Target, the Na+-translocating membrane potential-generating system MpsC domain-containing protein: MMRTKGQIEAEISQAILKFEKEHIGRGPEEIRAFVVADMIVVRERGVLTPAEIHLAATSDGKELIKQFRACLVQNSRMLLTSMIREITGRETVALHSDVCTSSGERVLVFCLDDDVDVLGERGKK

Starting nanobody, numbered sequentially along its chain: QVQLQESGGGLVQAGGSLRLSCAASAALSNLITLGWYRQAPGKERAAAAAALGPTIERAADSVKGRFTISRDNAKNTVYLQMNSLKPEDTAVYYCAADFASDPDVLYWGQGTQVTVSS

Here is the predicted structure of the unmutated complex.
Amino acid sequence: MMRTKGQIEAEISQAILKFEKEHIGRGPEEIRAFVVADMIVVRERGVLTPAEIHLAATSDGKELIKQFRACLVQNSRMLLTSMIREITGRETVALHSDVCTSSGERVLVFCLDDDVDVLGERGKK
Amino acid sequence: QVQLQESGGGLVQAGGSLRLSCAASAALSNLITLGWYRQAPGKERAAAAAALGPTIERAADSVKGRFTISRDNAKNTVYLQMNSLKPEDTAVYYCAADFASDPDVLYWGQGTQVTVSS
Repeated sequence: MMRTKGQIEAEISQAILKFEKEHIGRGPEEIRAFVVADMIVVRERGVLTPAEIHLAATSDGKELIKQFRACLVQNSRMLLTSMIREITGRETVALHSDVCTSSGERVLVFCLDDDVDVLGERGKK
Repeated sequence: QVQLQESGGGLVQAGGSLRLSCAASAALSNLITLGWYRQAPGKERAAAAAALGPTIERAADSVKGRFTISRDNAKNTVYLQMNSLKPEDTAVYYCAADFASDPDVLYWGQGTQVTVSS
């Protein structure tokens, strides 16, 4: 039952990728998850669609993209935190996100109620 | 290959309303991002409103509260409802969209003219 940090990170990445494909219709070019004690950081590259890339060329469009992506995460908070609970057994006490319109990167940060249990790291402080 | 066709433009008096249509040759269940853009004579093309997925839409500040996006999935058509029109809304309006079946391609309509008289 106990999994390595890498196994948990891979499960998180796959869950987020599935969420992206199902709710947006397109996944990022790259996705990596990092478990750091009671925090999960998910970094995505290549998240902007062709329409969003075109929008990012204007100041009005940059603001629209940030509002879209914030709204997507807010509307999906229960699903995203449920996925994290299923994988880690931990509740999410804060969820942060931002998209960088110039680089096309997004970050998600799940702040949890306790450290994630990982194989070979029990007792680590 | 997806085709987009705008319609519904025309001449309208200030304060009036128009509804633009963007008919797609692909199912809207495959639609990822749709933008309504406008270009007035001598100006750069600007975003008017955009939608991500089936439920998230936003209008640019210059038209906020006046323009809204809706859709009819049975007709594969997305709409731009334009209310309280002003002379500065005069432009050629374009729809552009990307679809899950070809997610790296942006498809464009040919545009429809909206003219708002004072």

All structures and binding effects described here come from a model, and none is an experimental observation.

## Position 106

What happens when the binder's leucine 106, in CDR3, changes to tyrosine?

Result: Predicted binding is weaker, so the starting design remains the parent, the design on which the next variant is built. Tyr106 lies against the target's Pro50, Ala51 and His54, just as Leu106 does. The contacts do not explain the loss, though the larger ring may fit less well.

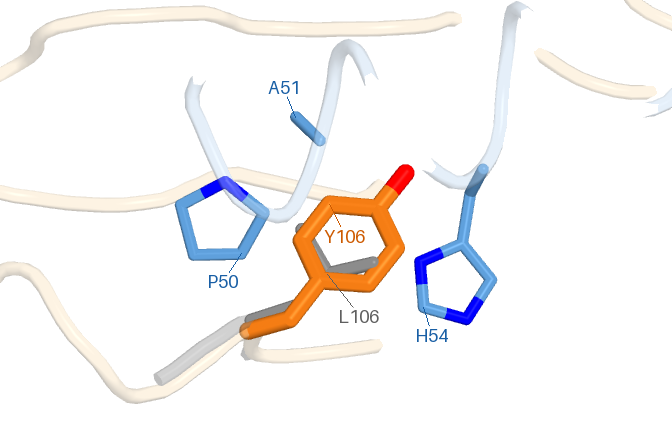
Leucine 106 to tyrosine, with the old side chain in gray, the new one in orange and the target's Pro50, Ala51 and His54 in blue. Only one of the repeated predictions is pictured each time, with dashes for its possible hydrogen bonds; the text goes by what most predictions agree on, which may be fewer bonds.

## Positions 32 and 50

How does the binder fare with isoleucine 32 to arginine in CDR1 and alanine 50 to glutamine in CDR2?

Result: The variant is far less likely to bind, by the model. In the parent, Ile32 touches the target's Ile24 and Arg26, while Ala50 rests on the target's Leu55 and Phe68. The variant cannot be placed reliably. Charge repulsion near Arg26 or crowding at the hydrophobic patch could be responsible.

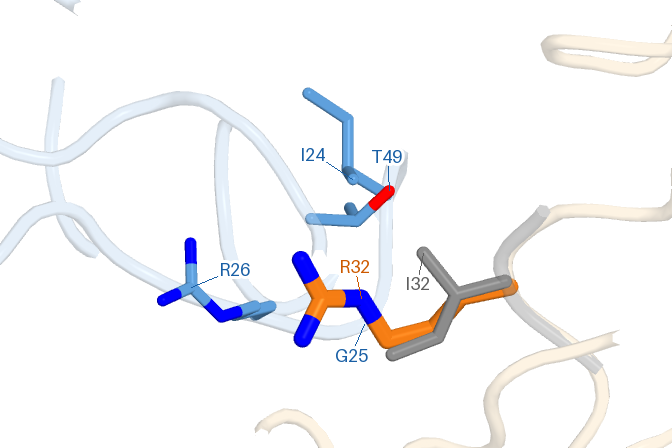
Isoleucine 32 to arginine, overlaid on the parent's pose beside the target's Ile24, Gly25, Arg26 and Thr49.

## Position 52

What does leucine 52 to methionine do in CDR2?

Result: The substitution is predicted to be beneficial, and this variant becomes the parent. Leu52 contacts the target's Phe68 and Arg69, whereas Met52 contacts Phe68 and Glu52. Its flexible, unbranched chain may settle more easily around the aromatic ring. Elsewhere, the binder's Ser62 gains a hydrogen bond to the target's Asp60, while the losses include the bond from its Thr33 to the target's Thr49.

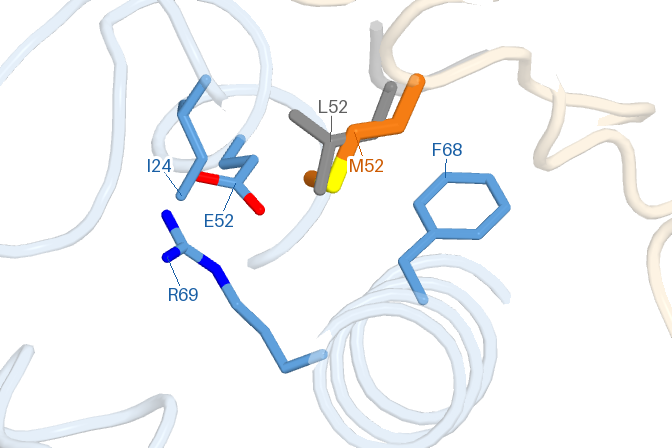
Leucine 52 to methionine among the target's Ile24, Glu52, Phe68 and Arg69.

## Position 50

What follows from changing alanine 50 to proline in CDR2?

Result: Predicted binding is much weaker. The parent's Ala50 sits against the target's Phe68, but the variant has no dependable bound arrangement. Proline restricts the backbone and lacks an amide hydrogen, so it may distort this strand.

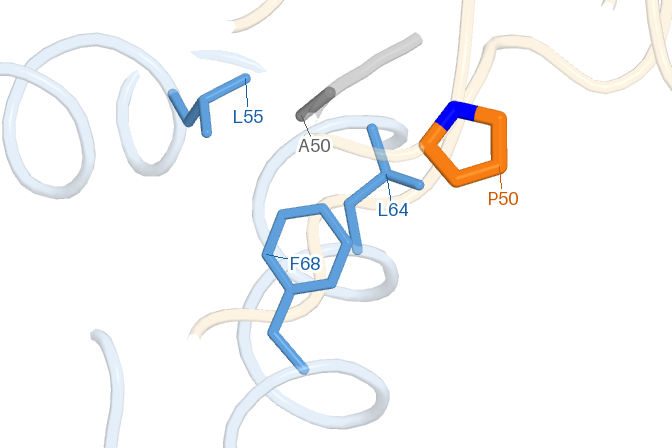
Alanine 50 to proline, overlaid on the parent's pose near the target's Leu55, Leu64 and Phe68.

## Positions 32 and 33

How do isoleucine 32 to tyrosine and threonine 33 to valine, both in CDR1, act together?

Result: This variant is superior by the score and becomes the parent. Where Ile32 touches the target's Gly25 and Thr49, Tyr32 spreads over Ile24, Thr49, Glu52 and Phe68 and hydrogen-bonds to Glu52 and Arg69. Val33 keeps threonine's contact with the target's Ala51 and adds Phe68. The binder's Tyr37 also gains a hydrogen bond to the target's Leu55 backbone. A ring with a polar tip seems well matched to this mixed surface, but neither substitution can be credited alone.

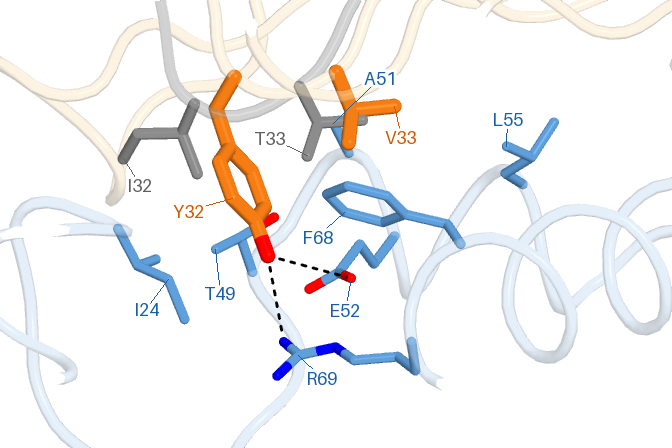
Isoleucine 32 to tyrosine and threonine 33 to valine, with the target's Ile24, Thr49, Ala51, Glu52, Leu55, Phe68 and Arg69.

## Position 104

What is the effect of aspartate 104 to glutamate in CDR3?

Result: It is predicted to be neutral, and the parent keeps Asp104. Both acids form a salt bridge with the target's Arg26. The longer glutamate also leans against that arginine, apparently adding little to the charge pairing.

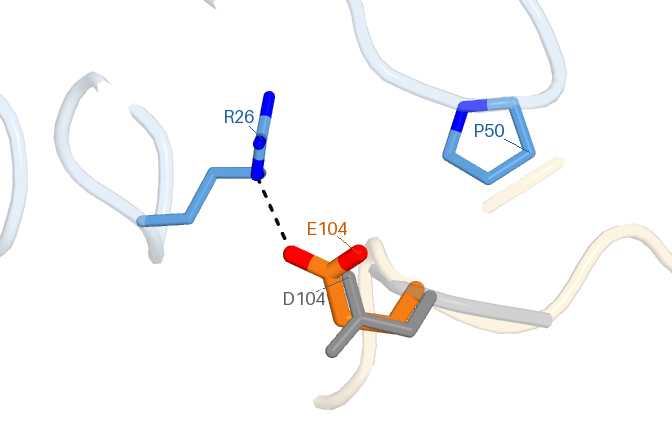
Aspartate 104 to glutamate beside the target's Arg26 and Pro50.

## Position 50

How does the design respond to alanine 50 to asparagine in CDR2?

Result: The substitution is predicted to be strongly deleterious. In the current parent, Ala50 only grazes the target's Leu55 and Leu64, yet with Asn50 the model finds no convincing pose. Alongside the proline and glutamine variants, this suggests there is room for only a small residue.

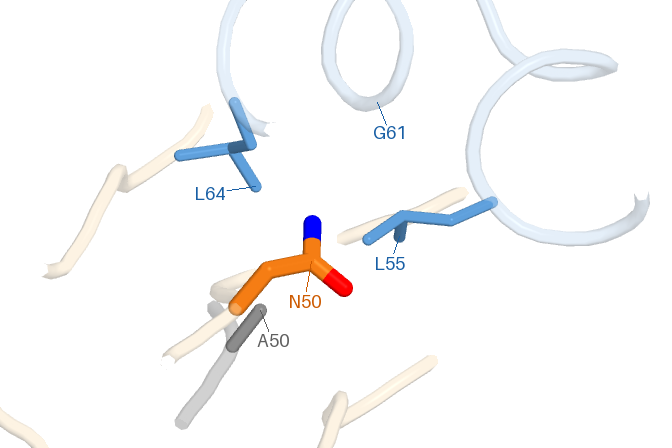
Alanine 50 to asparagine, overlaid on the parent's pose near the target's Leu55, Gly61 and Leu64.

## Position 106

What comes of leucine 106 to glycine in CDR3?

Result: By the model, the variant is much less likely to bind. Leu106 covers the target's Pro50, Ala51 and His54, whereas Gly106 scarcely reaches Pro50. A new hydrogen bond from the binder's Trp108 to the target's His54 does not make up the difference. Lost nonpolar packing and a looser backbone are plausible causes.

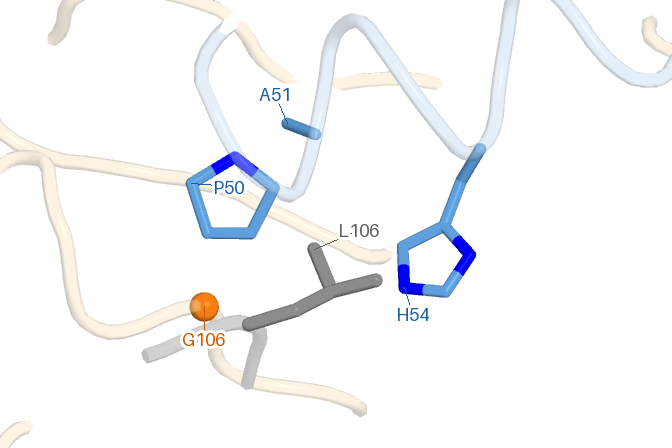
Leucine 106 to glycine opposite the target's Pro50, Ala51 and His54.

## Position 58

Where does arginine 58 to histidine, in CDR2, leave the design?

Result: It is inferior to the parent by the score. Arg58 lies along the target's Leu64, while His58 instead touches Gln67 and Phe68 and hydrogen-bonds to Gln67. Meanwhile, the binder's Tyr32 and Val33 lose the target's Phe68, and its Tyr37 loses the bond to the target's Leu55. The local gain may come at the expense of better contacts elsewhere.

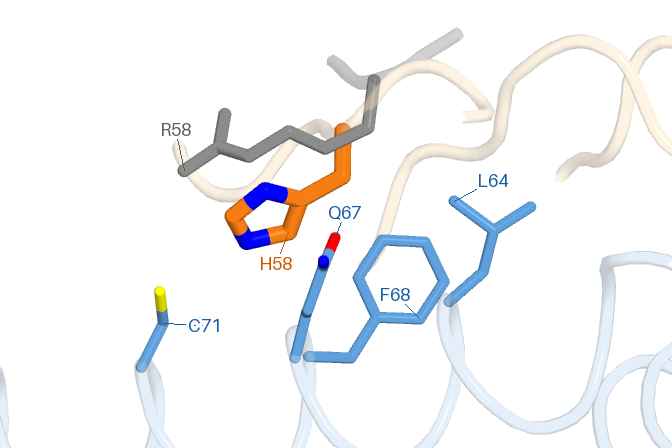
Arginine 58 to histidine with the target's Leu64, Gln67, Phe68 and Cys71.

## Positions 105 and 106

What if CDR3 takes both valine 105 to proline and leucine 106 to aspartate?

Result: Predicted binding is far weaker, and the variant's placement is uncertain. The parent's Val105 merely brushes the target's Pro50, but its Leu106 sits against the target's Pro50, Ala51 and His54. Aspartate would bring charge to a largely nonpolar patch, and proline could reshape the loop, so either or both may contribute.

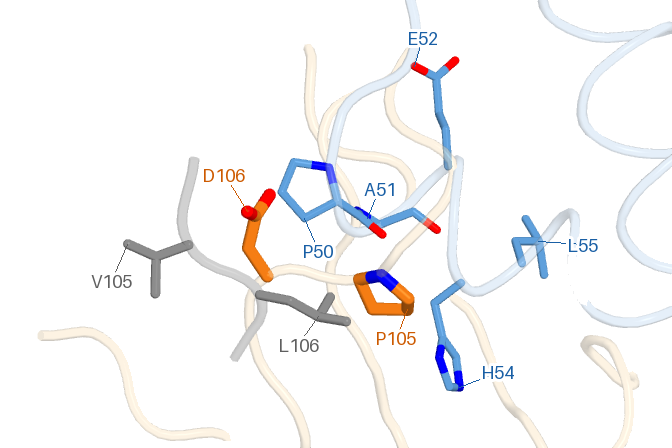
Valine 105 to proline and leucine 106 to aspartate, overlaid on the parent's pose by the target's Pro50, Ala51, Glu52, His54 and Leu55.

## Position 105

How does valine 105 to isoleucine in CDR3 compare with the parent?

Result: The variant is about as likely to bind, by the model, and is not carried forward. Val105 hardly meets the target's Pro50, and Ile105 makes no consistent contact. A conservative exchange probably matters little at the edge of the interface.

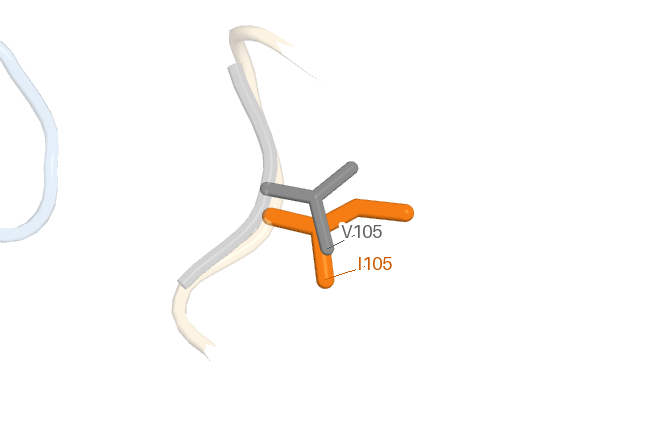
Valine 105 to isoleucine, with no target residue near enough to be drawn.

## Position 52

What happens with methionine 52 to glycine in CDR2?

Result: This substitution is predicted to be deleterious. Met52 nestles against the target's Leu64 and Phe68, while Gly52 retains only a faint touch on Phe68. The bond from the binder's Tyr37 to the target's Leu55 also disappears. The patch appears to need a hydrophobic side chain to cover it.

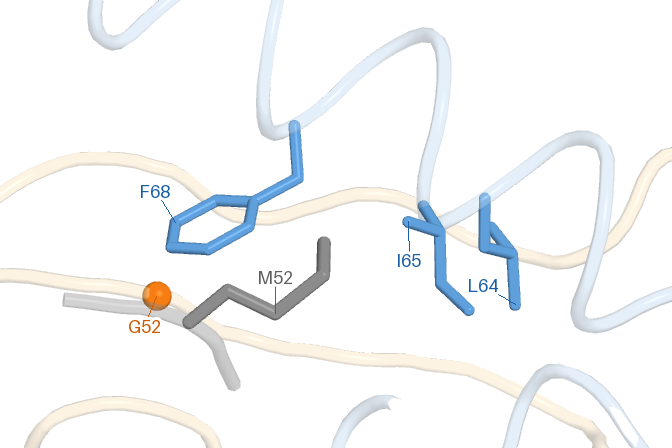
Methionine 52 to glycine near the target's Leu64, Ile65 and Phe68.

## Position 53

What does glycine 53 to valine do at the neighboring CDR2 position?

Result: Predicted binding is weaker. Val53 presses on the target's Phe68, which Gly53 only skims. However, the binder's Val33 loses that same ring, its Met52 loses the target's Leu64, and its Tyr37 loses the bond to the target's Leu55. The added bulk may displace these residues.

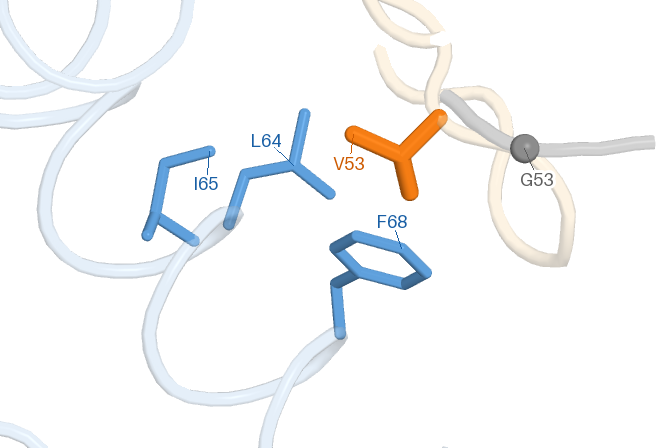
Glycine 53 to valine, with the parent overlaid on the variant's pose by the target's Leu64, Ile65 and Phe68.

## Positions 98 and 103

How does the binder respond to aspartate 98 to arginine with proline 103 to asparagine, both in CDR3?

Result: The variant is far inferior by the score and has no trustworthy pose. The parent's Asp98 hydrogen-bonds to the target's Thr49 and Ala51 backbone, and its Pro103 rests on the target's Arg26. A long, positive arginine is unlikely to replace a short hydrogen-bond acceptor, although the effect of Asn103 cannot be separated out.

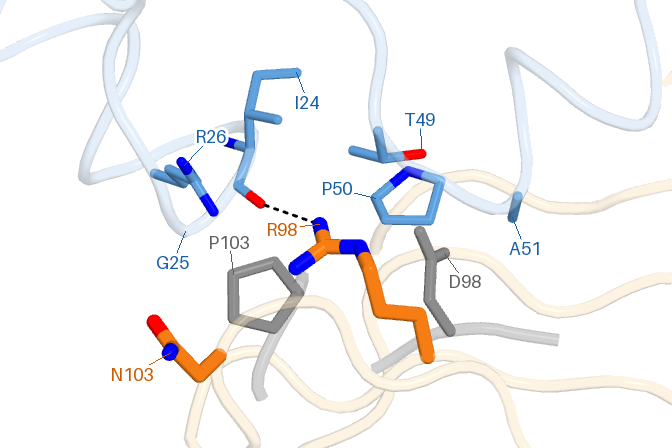
Aspartate 98 to arginine and proline 103 to asparagine, with the target's Ile24, Gly25, Arg26, Thr49, Pro50 and Ala51.

## Position 103

What is the effect of proline 103 to glutamine in CDR3?

Result: Predicted binding is essentially unchanged, so the parent stands. Gln103 keeps proline's contact with the target's Arg26, adds Thr49 and hydrogen-bonds to the Ile24 backbone. These gains may be offset as the binder's Asp98 loses its bond to the target's Ala51 and the binder's Leu106 leaves the target's Pro50.

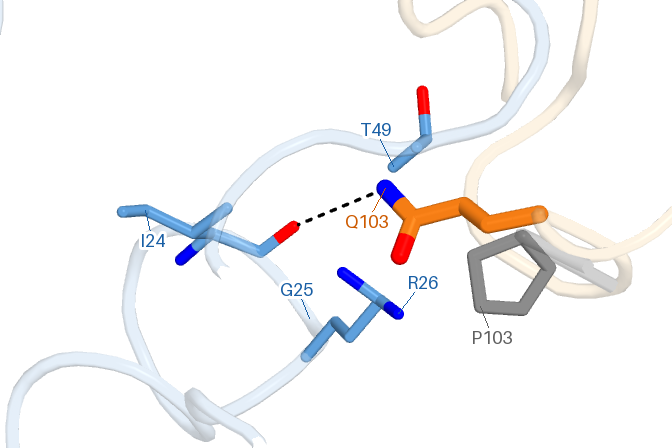
Proline 103 to glutamine beside the target's Ile24, Gly25, Arg26 and Thr49.

## Position 103

What is the effect of proline 103 to leucine at the same site?

Result: The variant is more likely to bind, by the model, and becomes the parent. Leu103 extends proline's contact with the target's Arg26 across the loop residues Ile24, Gly25 and Thr49. In the binder's framework, Arg45 and Tyr94 gain hydrogen bonds to the target's His54, although the binder's Asp98 loses its bond to the target's Ala51. Since glutamine reaches much the same area without benefit, nonpolar coverage may be what helps.

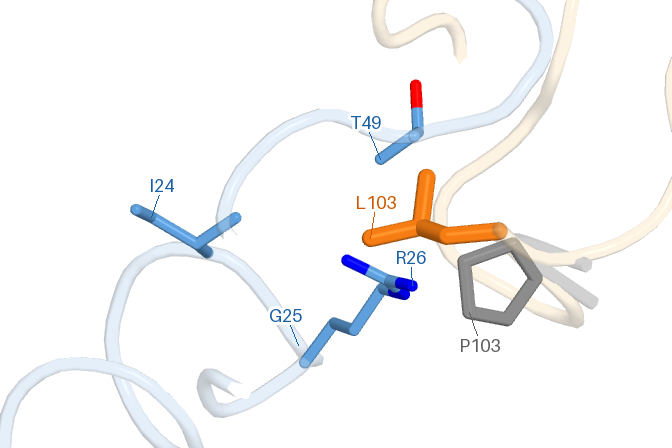
Proline 103 to leucine beside the target's Ile24, Gly25, Arg26 and Thr49.

## Position 53

How does glycine 53 to methionine fare in CDR2?

Result: It is predicted to be strongly deleterious, and the parent keeps Gly53. Methionine trades glycine's light touch on the target's Phe68 for marginal contacts with His23, Ile24 and Leu72. The binder's Arg45 and Tyr94 lose their bonds to the target's His54. As with valine, a side chain here may shift the binder on its site.

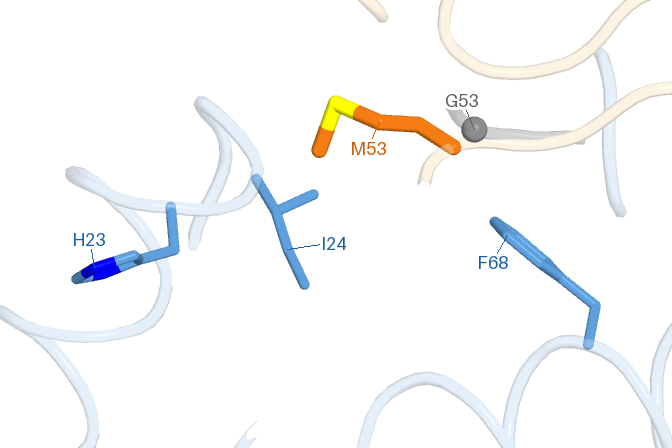
Glycine 53 to methionine near the target's His23, Ile24 and Phe68.

## The final design

The best design combines isoleucine 32 to tyrosine, threonine 33 to valine, leucine 52 to methionine and proline 103 to leucine. Its predicted binding is far stronger than that of the starting nanobody, and its interface is modelled with confidence.

Final sequence: QVQLQESGGGLVQAGGSLRLSCAASAALSNLYVLGWYRQAPGKERAAAAAAMGPTIERAADSVKGRFTISRDNAKNTVYLQMNSLKPEDTAVYYCAADFASDLDVLYWGQGTQVTVSS

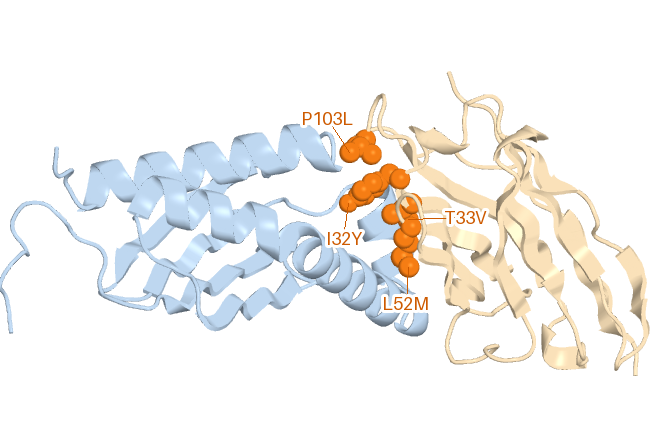
The whole final complex, with the target in pale blue, the binder in pale orange and the side chains that differ from the start as orange spheres.

## What this target wants

The predictions favor hydrophobic coverage of the target's helices, especially around Phe68. The binder's Tyr32, Val33, Met52 and Ile56 all meet that ring, and Tyr32 also hydrogen-bonds to the target's Glu52 and Arg69. Methionine is preferred to leucine or glycine at position 52, while Tyr32 and Val33 are supported only as a pair.

In CDR3, the predictions favor leucine at 103, over the target's loop from Ile24 to Arg26, and at 106, over its Pro50, Ala51 and His54. The binder's Asp98 supplies a hydrogen bond to the target's Thr49. Either acid at binder position 104 pairs with the target's Arg26, and position 105 accepts valine or isoleucine. Framework residues Tyr37, Arg45, Tyr94 and Trp108 gather around the target's His54, and the binder's Ala60 and Ser62 meet the target's Asp60, though no variant tests these directly.

The predictions disfavor enlarging the binder's Ala50 or Gly53, removing the side chain at 52 or 106, and placing tyrosine at 106 or histidine at 58. New charges at 32, 98 and 106 also warrant caution, though each appears only in a double substitution. Above all, the model favors filling nonpolar patches while keeping positions 50 and 53 small.